# Nanobody substitutions against a Shinella phage tail assembly protein

The target, a phage tail assembly protein from Shinella: MATETIAFSRKVEYGDQTFTAITLREMEAGDYFDAAALVRENASRAELEAQVAAICADVPFALIRKLRPADIVKVSRWYDRQWEGEKSEGDGDDVEDPSTAGAAGQPS

The starting nanobody, numbered sequentially along its chain: EVQLVESGGGLVQAGESLRLSCAASGSLSGLITIGWYRQPPGKQREGVAAISGAGGTIYAESVKGRFAISKANAKNTVYLQMNSLRPEDTAVYYCKVILDRGSYWGQGTQVTVSS

Predicted starting complex, target first:
């Protein structure tokens, strides 16, 4: 299955449109690089994920920024699955363990 | 804070190999991804390869099979092995690190591939 639909927990208004879901196509390398190039010095993981999702859903980035936290979590899960090299069929993977290298060290 | 130093660029002949390094000085706590981008002469910067904190990789189609990205966790260094180089690979190569608290670009290293 090449797409995944995320239904929002509540509708979202953007401009003169109302959205109740987004449909995300599988991330391609170009989508990642385009998104990552847009991420600037105050970038966060959530911003990167949202940029990729906006591209893959063909919606404005600002729309993704309006989602409720529960829906952002769904986007984040979709994003993580894109890096496993597989479709979202869930191939039982377990990426990372001390997940994401943590923020344990002193930042500076 | 975090400084990125690319190295390994140079002038080579088509068909040869180079290995680029991107070494971070400072903490990479919260690492999300490290990527290589390149800017060919007179063209816009384009993505080449990326590796996530969990080790997943992505390659631009034009380099797949020829380039390999890897990470040395103990050294906070990311490598780009570039094999079977072509004149079209000529560019300034930049490293970009995305952390959970911000992102950083290196200053770039020149790679020139002559025919």
């Amino acid at each position: 299955m090449a797409t995944e639909t995320i239904a929002f927990s509540r509708k979202v208004e953007y401009g003169d449109q109302t959205f109740t879901a987004i449909t995300l196509r599988e991330m391609e390398a170009g989508d990642y690089f385009d998104a990552a190039a847009l991420v600037r010095e105050n970038a966060s993981r959530a911003e990167l994920e949202a940029q990729v999702a906006a591209i893959c859903a063909d919606v404005p980035f600002a729309l993704i920024r309006k989602l409720r936290p529960a829906d952002i979590v769904k986007v984040s899960r979709w994003y993580d699955r894109q890096w496993e090299g597989e479709k979202s069929e869930g191939d039982g993977d377990d990426v990372e363990d001390p997940s994401t290298a943590g923020a344990a060290g002193q930042p500076s | 804070e975090v400084q990125l130093v690319e190295s390994g660029g140079g002038l080579v002949q088509a068909g040869e190999s180079l290995r680029l390094s991107c070494a971070a000085s400072g903490s990479l706590s919260g690492l999300i991804t490290i990527g290589w981008y390149r800017q060919p002469p007179g063209k816009q910067r384009e993505g080449v390869a990326a590796i996530s904190g969990a080790g997943g990789t992505i390659y631009a189609e034009s380099v797949k099979g020829r380039f390999a990205i890897s990470k040395a966790n103990a050294k906070n260094t990311v490598y780009l092995q570039m094999n079977s180089l072509r004149p079209e690979d000529t560019a300034v190569y930049y490293c970009k690190v995305i952390l959970d608290r911000g992102s950083y670009w290196g200053q770039g290293t020149q790679v020139t591939v002559s025919s």

Every structure and effect reported here came from a computed prediction of the interface, not from measurement.

## CDR2 and CDR3

In round 1, Ser52Asp in CDR2 was predicted to be tolerated, leaving the starting design as the reference. The pose shifted, but aspartate lay against target Trp83 as serine had, and its charge found no partner.

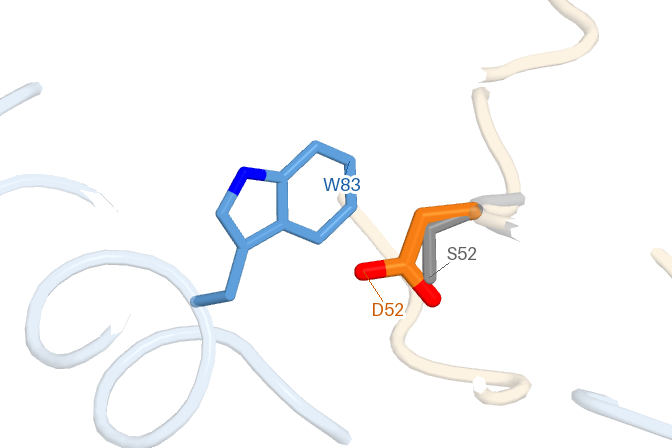
Ser52Asp beside target Trp83, with the old binder overlaid on the new pose, the old side chain gray, the new one orange and the target blue. These views use one predicted model apiece and draw its polar contacts as dashes; some don't hold up in repeat predictions, and the text doesn't count them.

Round 2 tried Ser103Ala in CDR3, which was predicted to be harmless but was not kept. Serine had hydrogen-bonded to the backbone of target Arg40 and Glu41, whereas alanine rested against target Val39 in a shifted pose. Binder Gly102 also lost its backbone bond to target Ala43, so these bonds seemed dispensable or replaceable.

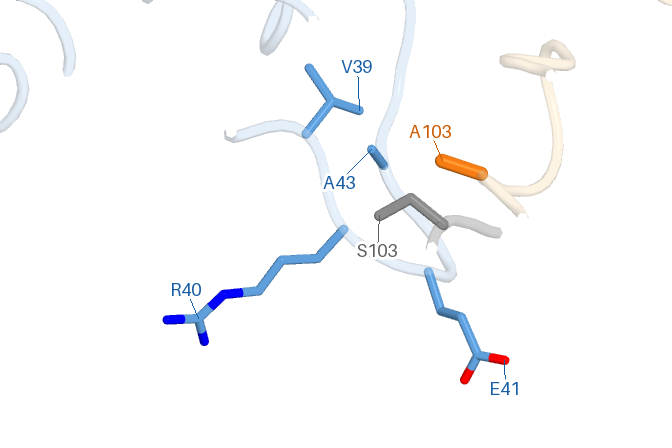
Ser103Ala with target Val39, Arg40, Glu41 and Ala43.

Gly55Lys in CDR2 made predicted binding stronger in round 3, and this design became the reference. Glycine had made no steady contact. As the pose shifted, lysine formed a salt bridge with target Asp80 and lay against target Trp83, a pairing suited to its charged tip and long hydrocarbon stem. These gains apparently outweighed the nearby positive charge of target Arg45.

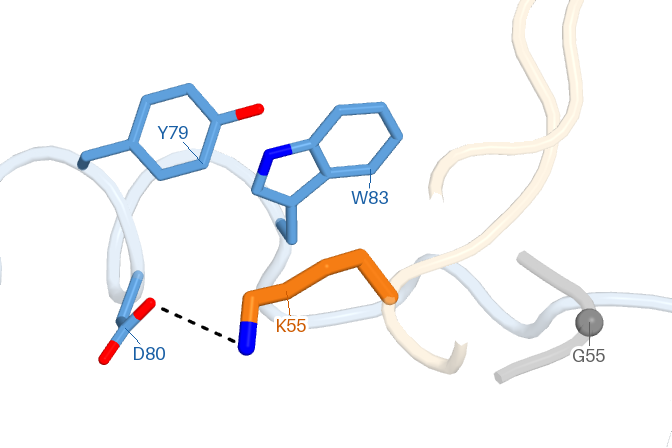
Gly55Lys with target Tyr79, Asp80 and Trp83, the old binder overlaid on the new pose.

In round 4, Lys96Arg in CDR3 was disfavored by the calculation and discarded. Lysine had hydrogen-bonded to the backbone of target Ala36, Ala37 and Val39, at a helix end, but arginine reached only Ala36. The pose moved, and framework Tyr37 lost its bonds to the backbone of target Phe33 and Ala37. The cost probably came from this disrupted network, since the charge was unchanged.

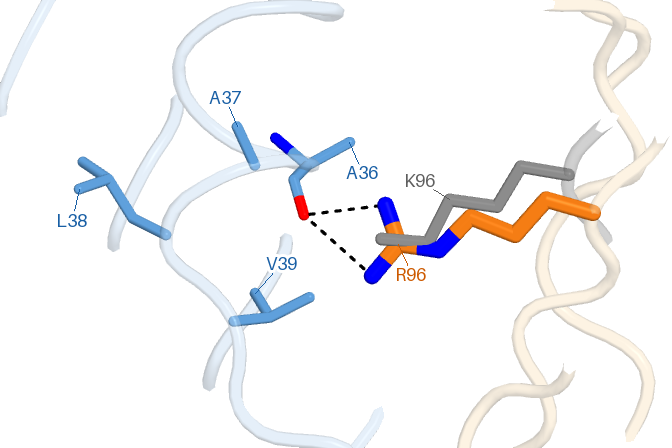
Lys96Arg with target Ala36, Ala37, Leu38 and Val39.

## CDR1 and CDR2 against the target helices

Round 5 introduced Thr33Ser in CDR1, which was predicted to be advantageous and was carried forward. Both residues hydrogen-bonded to target Tyr32. Removing the methyl group may have let neighbors settle closer: binder Ile32 reached target Leu48, binder Ala50 met target Phe33, and binder Ser52 bonded to target Tyr79.

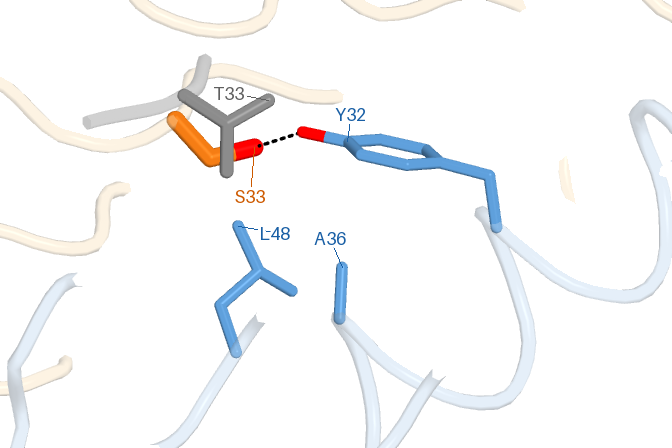
Thr33Ser with target Tyr32, Ala36 and Leu48.

With Gly56Ser in CDR2, round 6 gave much weaker predicted binding, so glycine stayed. It had only grazed target Trp83 and Ser88, while serine pressed against Trp83. Binder Ile32 and Ala50 lost their newly gained contacts, and binder Ser52 lost a hydrogen bond to target Tyr32. Even a small side chain may have crowded the loop or restricted its backbone.

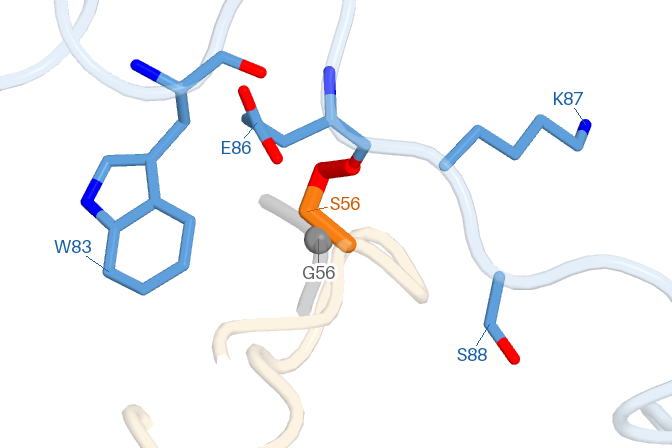
Gly56Ser with target Trp83, Glu86, Lys87 and Ser88.

In round 7, Ile32Asn in CDR1 was predicted to be very damaging and was rejected. Isoleucine had nestled against target Ser44, Arg45 and Leu48. Asparagine kept the Arg45 contact and hydrogen-bonded to target Tyr79 in a shifted pose, but that bond seemed a poor exchange for nonpolar packing.

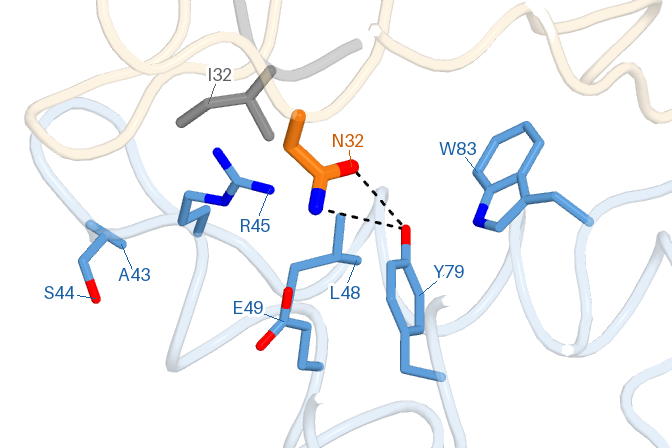
Ile32Asn amid target residues including Ser44, Arg45, Leu48 and Tyr79.

## The target loop around Arg40 and its flanking helices

Round 8 combined Ile32Val in CDR1, Tyr59Leu in CDR2 and Ser103Asp in CDR3; the set was strongly disfavored by the calculation and dropped. The shorter valine retained target Ser44 and Leu48 but lost Arg45. Leucine, like tyrosine, only brushed target Ala29 and Phe33. Aspartate traded serine's hydrogen bond to the target Val39 backbone for contact with target Arg40. No single substitution could be blamed.

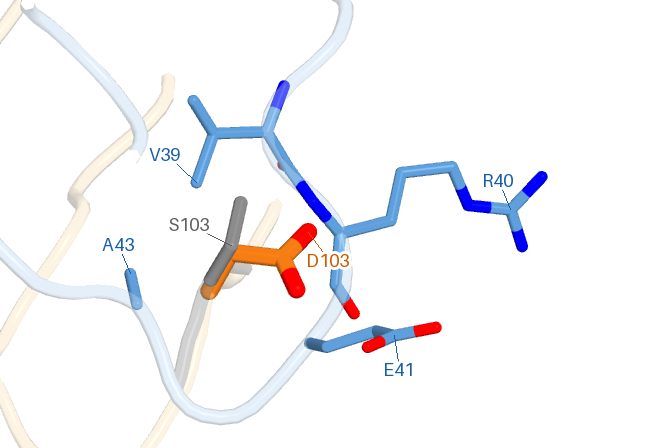
Ser103Asp with target Val39, Arg40, Glu41 and Ala43.

Round 9 combined Gly53Ser and Ala54Tyr in CDR2 with Ser103Ala in CDR3. Predicted binding was stronger, and all three entered the reference. Binder position 53, previously without a steady partner, used its backbone to hydrogen-bond to target Arg45, while position 54 remained unengaged. Binder Ala103 leaned on target Arg40 in place of serine's bond to target Val39. Ser103Ala alone had been neutral, but in an earlier reference, so the credit could not be divided.

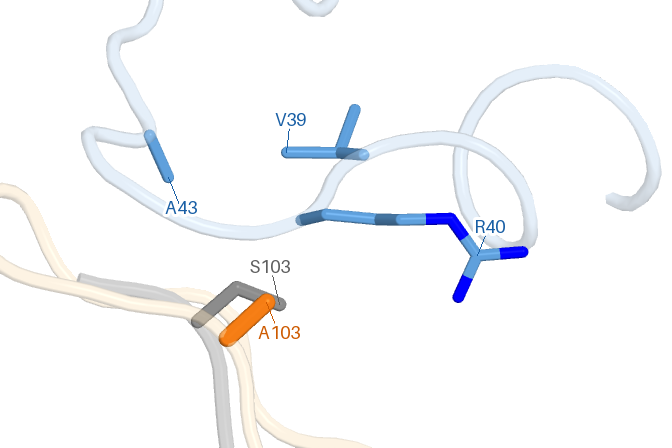
Ser103Ala with target Val39, Arg40 and Ala43.

Lys96Arg returned in round 10 and was predicted to be tolerated, though lysine was retained. This time arginine preserved the bonds to the backbone of target Ala36, Ala37 and Val39, along with packing against Ala37. The contrast with round 4 suggested that an intact network mattered more than which basic residue supplied it.

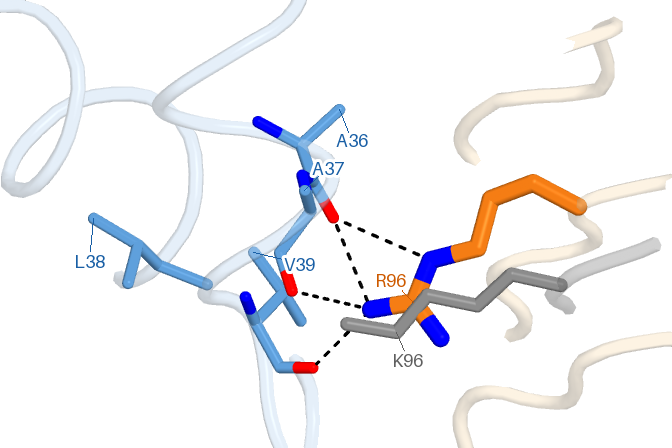
Lys96Arg beside target Ala36, Ala37, Leu38 and Val39.

## Around target Trp83 and the interface rim

In round 11, Ile58Lys in CDR2 was predicted to be very harmful and was discarded. Isoleucine had covered a hydrophobic patch formed by target Ala29, Tyr32, Phe33 and Trp83. In a shifted pose, lysine gave up Tyr32 and Phe33, forming a salt bridge with target Glu86 and a hydrogen bond to the target Gln82 backbone. The polar gains apparently could not repay the lost contact with the aromatic rings.

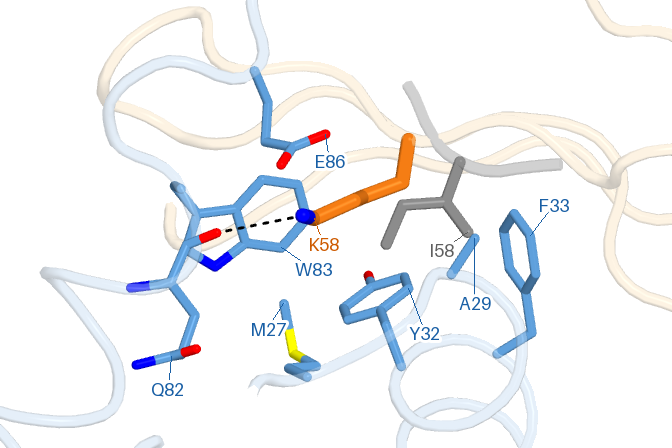
Ile58Lys amid target residues including Ala29, Tyr32, Phe33, Trp83 and Glu86.

Round 12 joined Thr57Ile in CDR2 with Lys96Arg and Leu99Ile in CDR3. Predicted binding was about the same, and the reference stood. Threonine had skimmed target Trp83, whereas its replacement met target Glu89. Arginine again kept lysine's contacts, and position 99 stayed at the fringe of target Ala43. A new salt bridge from framework Lys71 to target Asp93 brought no evident net benefit.

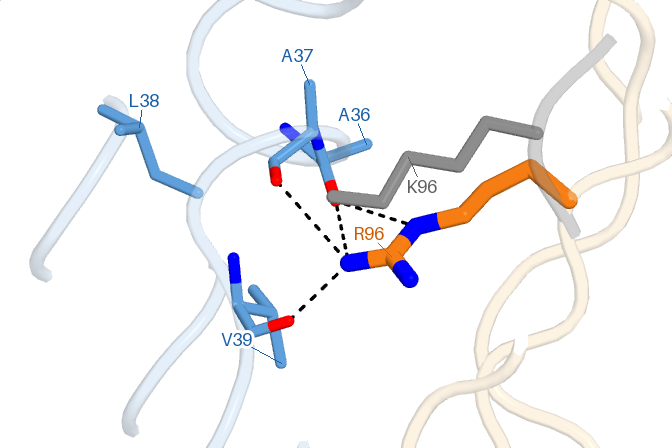
Lys96Arg near target Ala36, Ala37, Leu38 and Val39.

Leu31Phe in CDR1, tried in round 13, was predicted to be harmless but was not adopted. Leucine had scarcely reached target Arg45, and phenylalanine added only a glancing contact with target Asp91, consistent with a peripheral position.

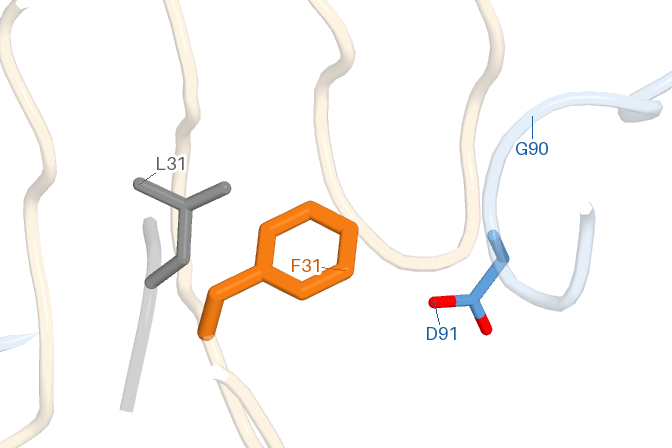
Leu31Phe with target Gly90 and Asp91.

In round 14, Lys55Gly in CDR2 made predicted binding much weaker, and lysine stayed. Glycine lost the salt bridge to target Asp80 and the packing against target Tyr79 and Trp83. Binder Tyr54 gained a hydrogen bond to that aspartate, apparently without compensating. This reversal of round 3 supported a direct role for the lysine side chain.

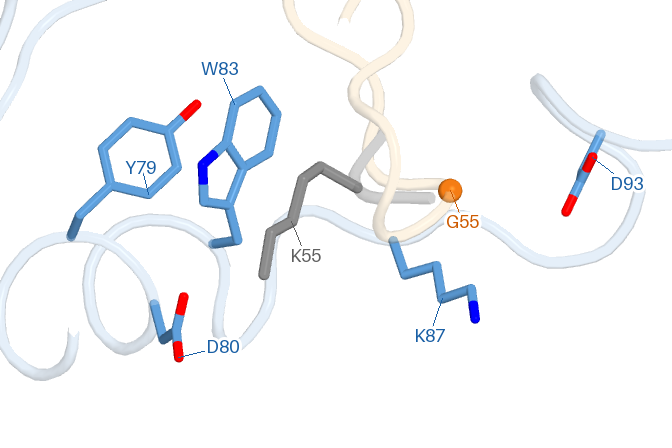
Lys55Gly with target Tyr79, Asp80, Trp83, Lys87 and Asp93.

Round 15 brought together Ser53Glu and Lys55Ile in CDR2 and Ile98Thr in CDR3; the set was predicted to be severely damaging and was rejected. In the reference, these positions had respectively engaged target Arg45, the target helix around Asp80, and target Ala36 and Val39. The variant could not be placed reliably, so no new contacts explained the result. Losing the Asp80 salt bridge was plausibly one cause.

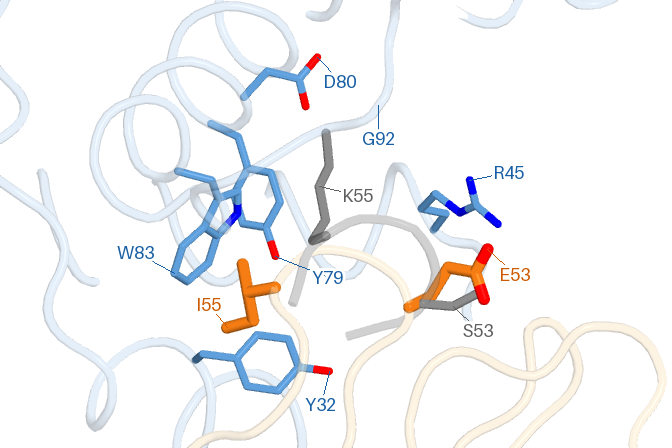
Lys55Ile and Ser53Glu with target Tyr32, Arg45, Tyr79, Asp80, Trp83 and Gly92.

The calculation strongly disfavored Gly56Phe in CDR2 in round 16, and the reference was unchanged. Glycine had lightly touched target Trp83, while phenylalanine yielded no trustworthy pose. Together with round 6, this suggested a need for glycine's small size or backbone freedom.

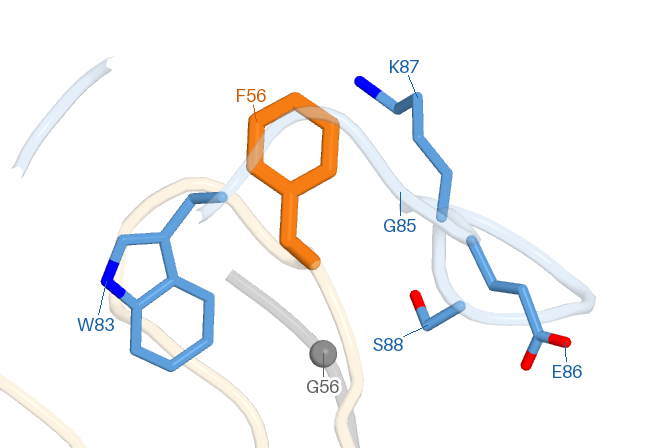
Gly56Phe with target Trp83, Gly85, Glu86, Lys87 and Ser88.

## The whole interface

The best design was the reference from round 9, carrying Thr33Ser, Gly53Ser, Ala54Tyr, Gly55Lys and Ser103Ala. Its predicted binding was much stronger than that of the starting nanobody, and its interface was modelled with confidence.

Final sequence: EVQLVESGGGLVQAGESLRLSCAASGSLSGLISIGWYRQPPGKQREGVAAISSYKGTIYAESVKGRFAISKANAKNTVYLQMNSLRPEDTAVYYCKVILDRGAYWGQGTQVTVSS

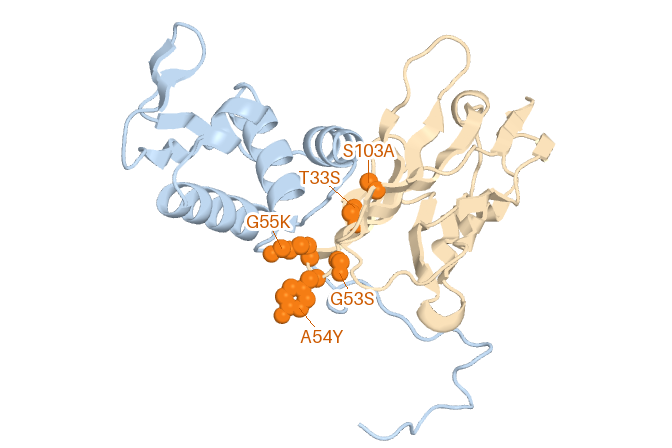
The final complex, with the target pale blue, the binder pale orange and the side chains that differ from the start as orange spheres.

The predictions favored nonpolar side chains at binder positions 58 and 32: isoleucine over target Ala29, Tyr32, Phe33 and Trp83, and isoleucine against target Ser44 and Arg45. They also favored lysine at 55, pairing with target Asp80 while lying along Tyr79 and Trp83, and a small hydroxyl residue at 33, bonded to target Tyr32. At 96 they favored a donor to the backbone of target Ala36, Ala37 and Val39, a role that lysine filled more consistently than arginine.

Binder Tyr37, Ala50, Ser52 and Ile98 added contacts along the target helix bearing Tyr32, and framework Lys71 and Lys75 paired with target Asp94 and Asp97, though their individual worth was not established. Positions 31, 52, 57, 99 and 103 accepted some change. The calculations argued against any side chain at 56, removal of the lysine at 55, and polar replacements at 32 or 58, even when these offered a new hydrogen bond or salt bridge.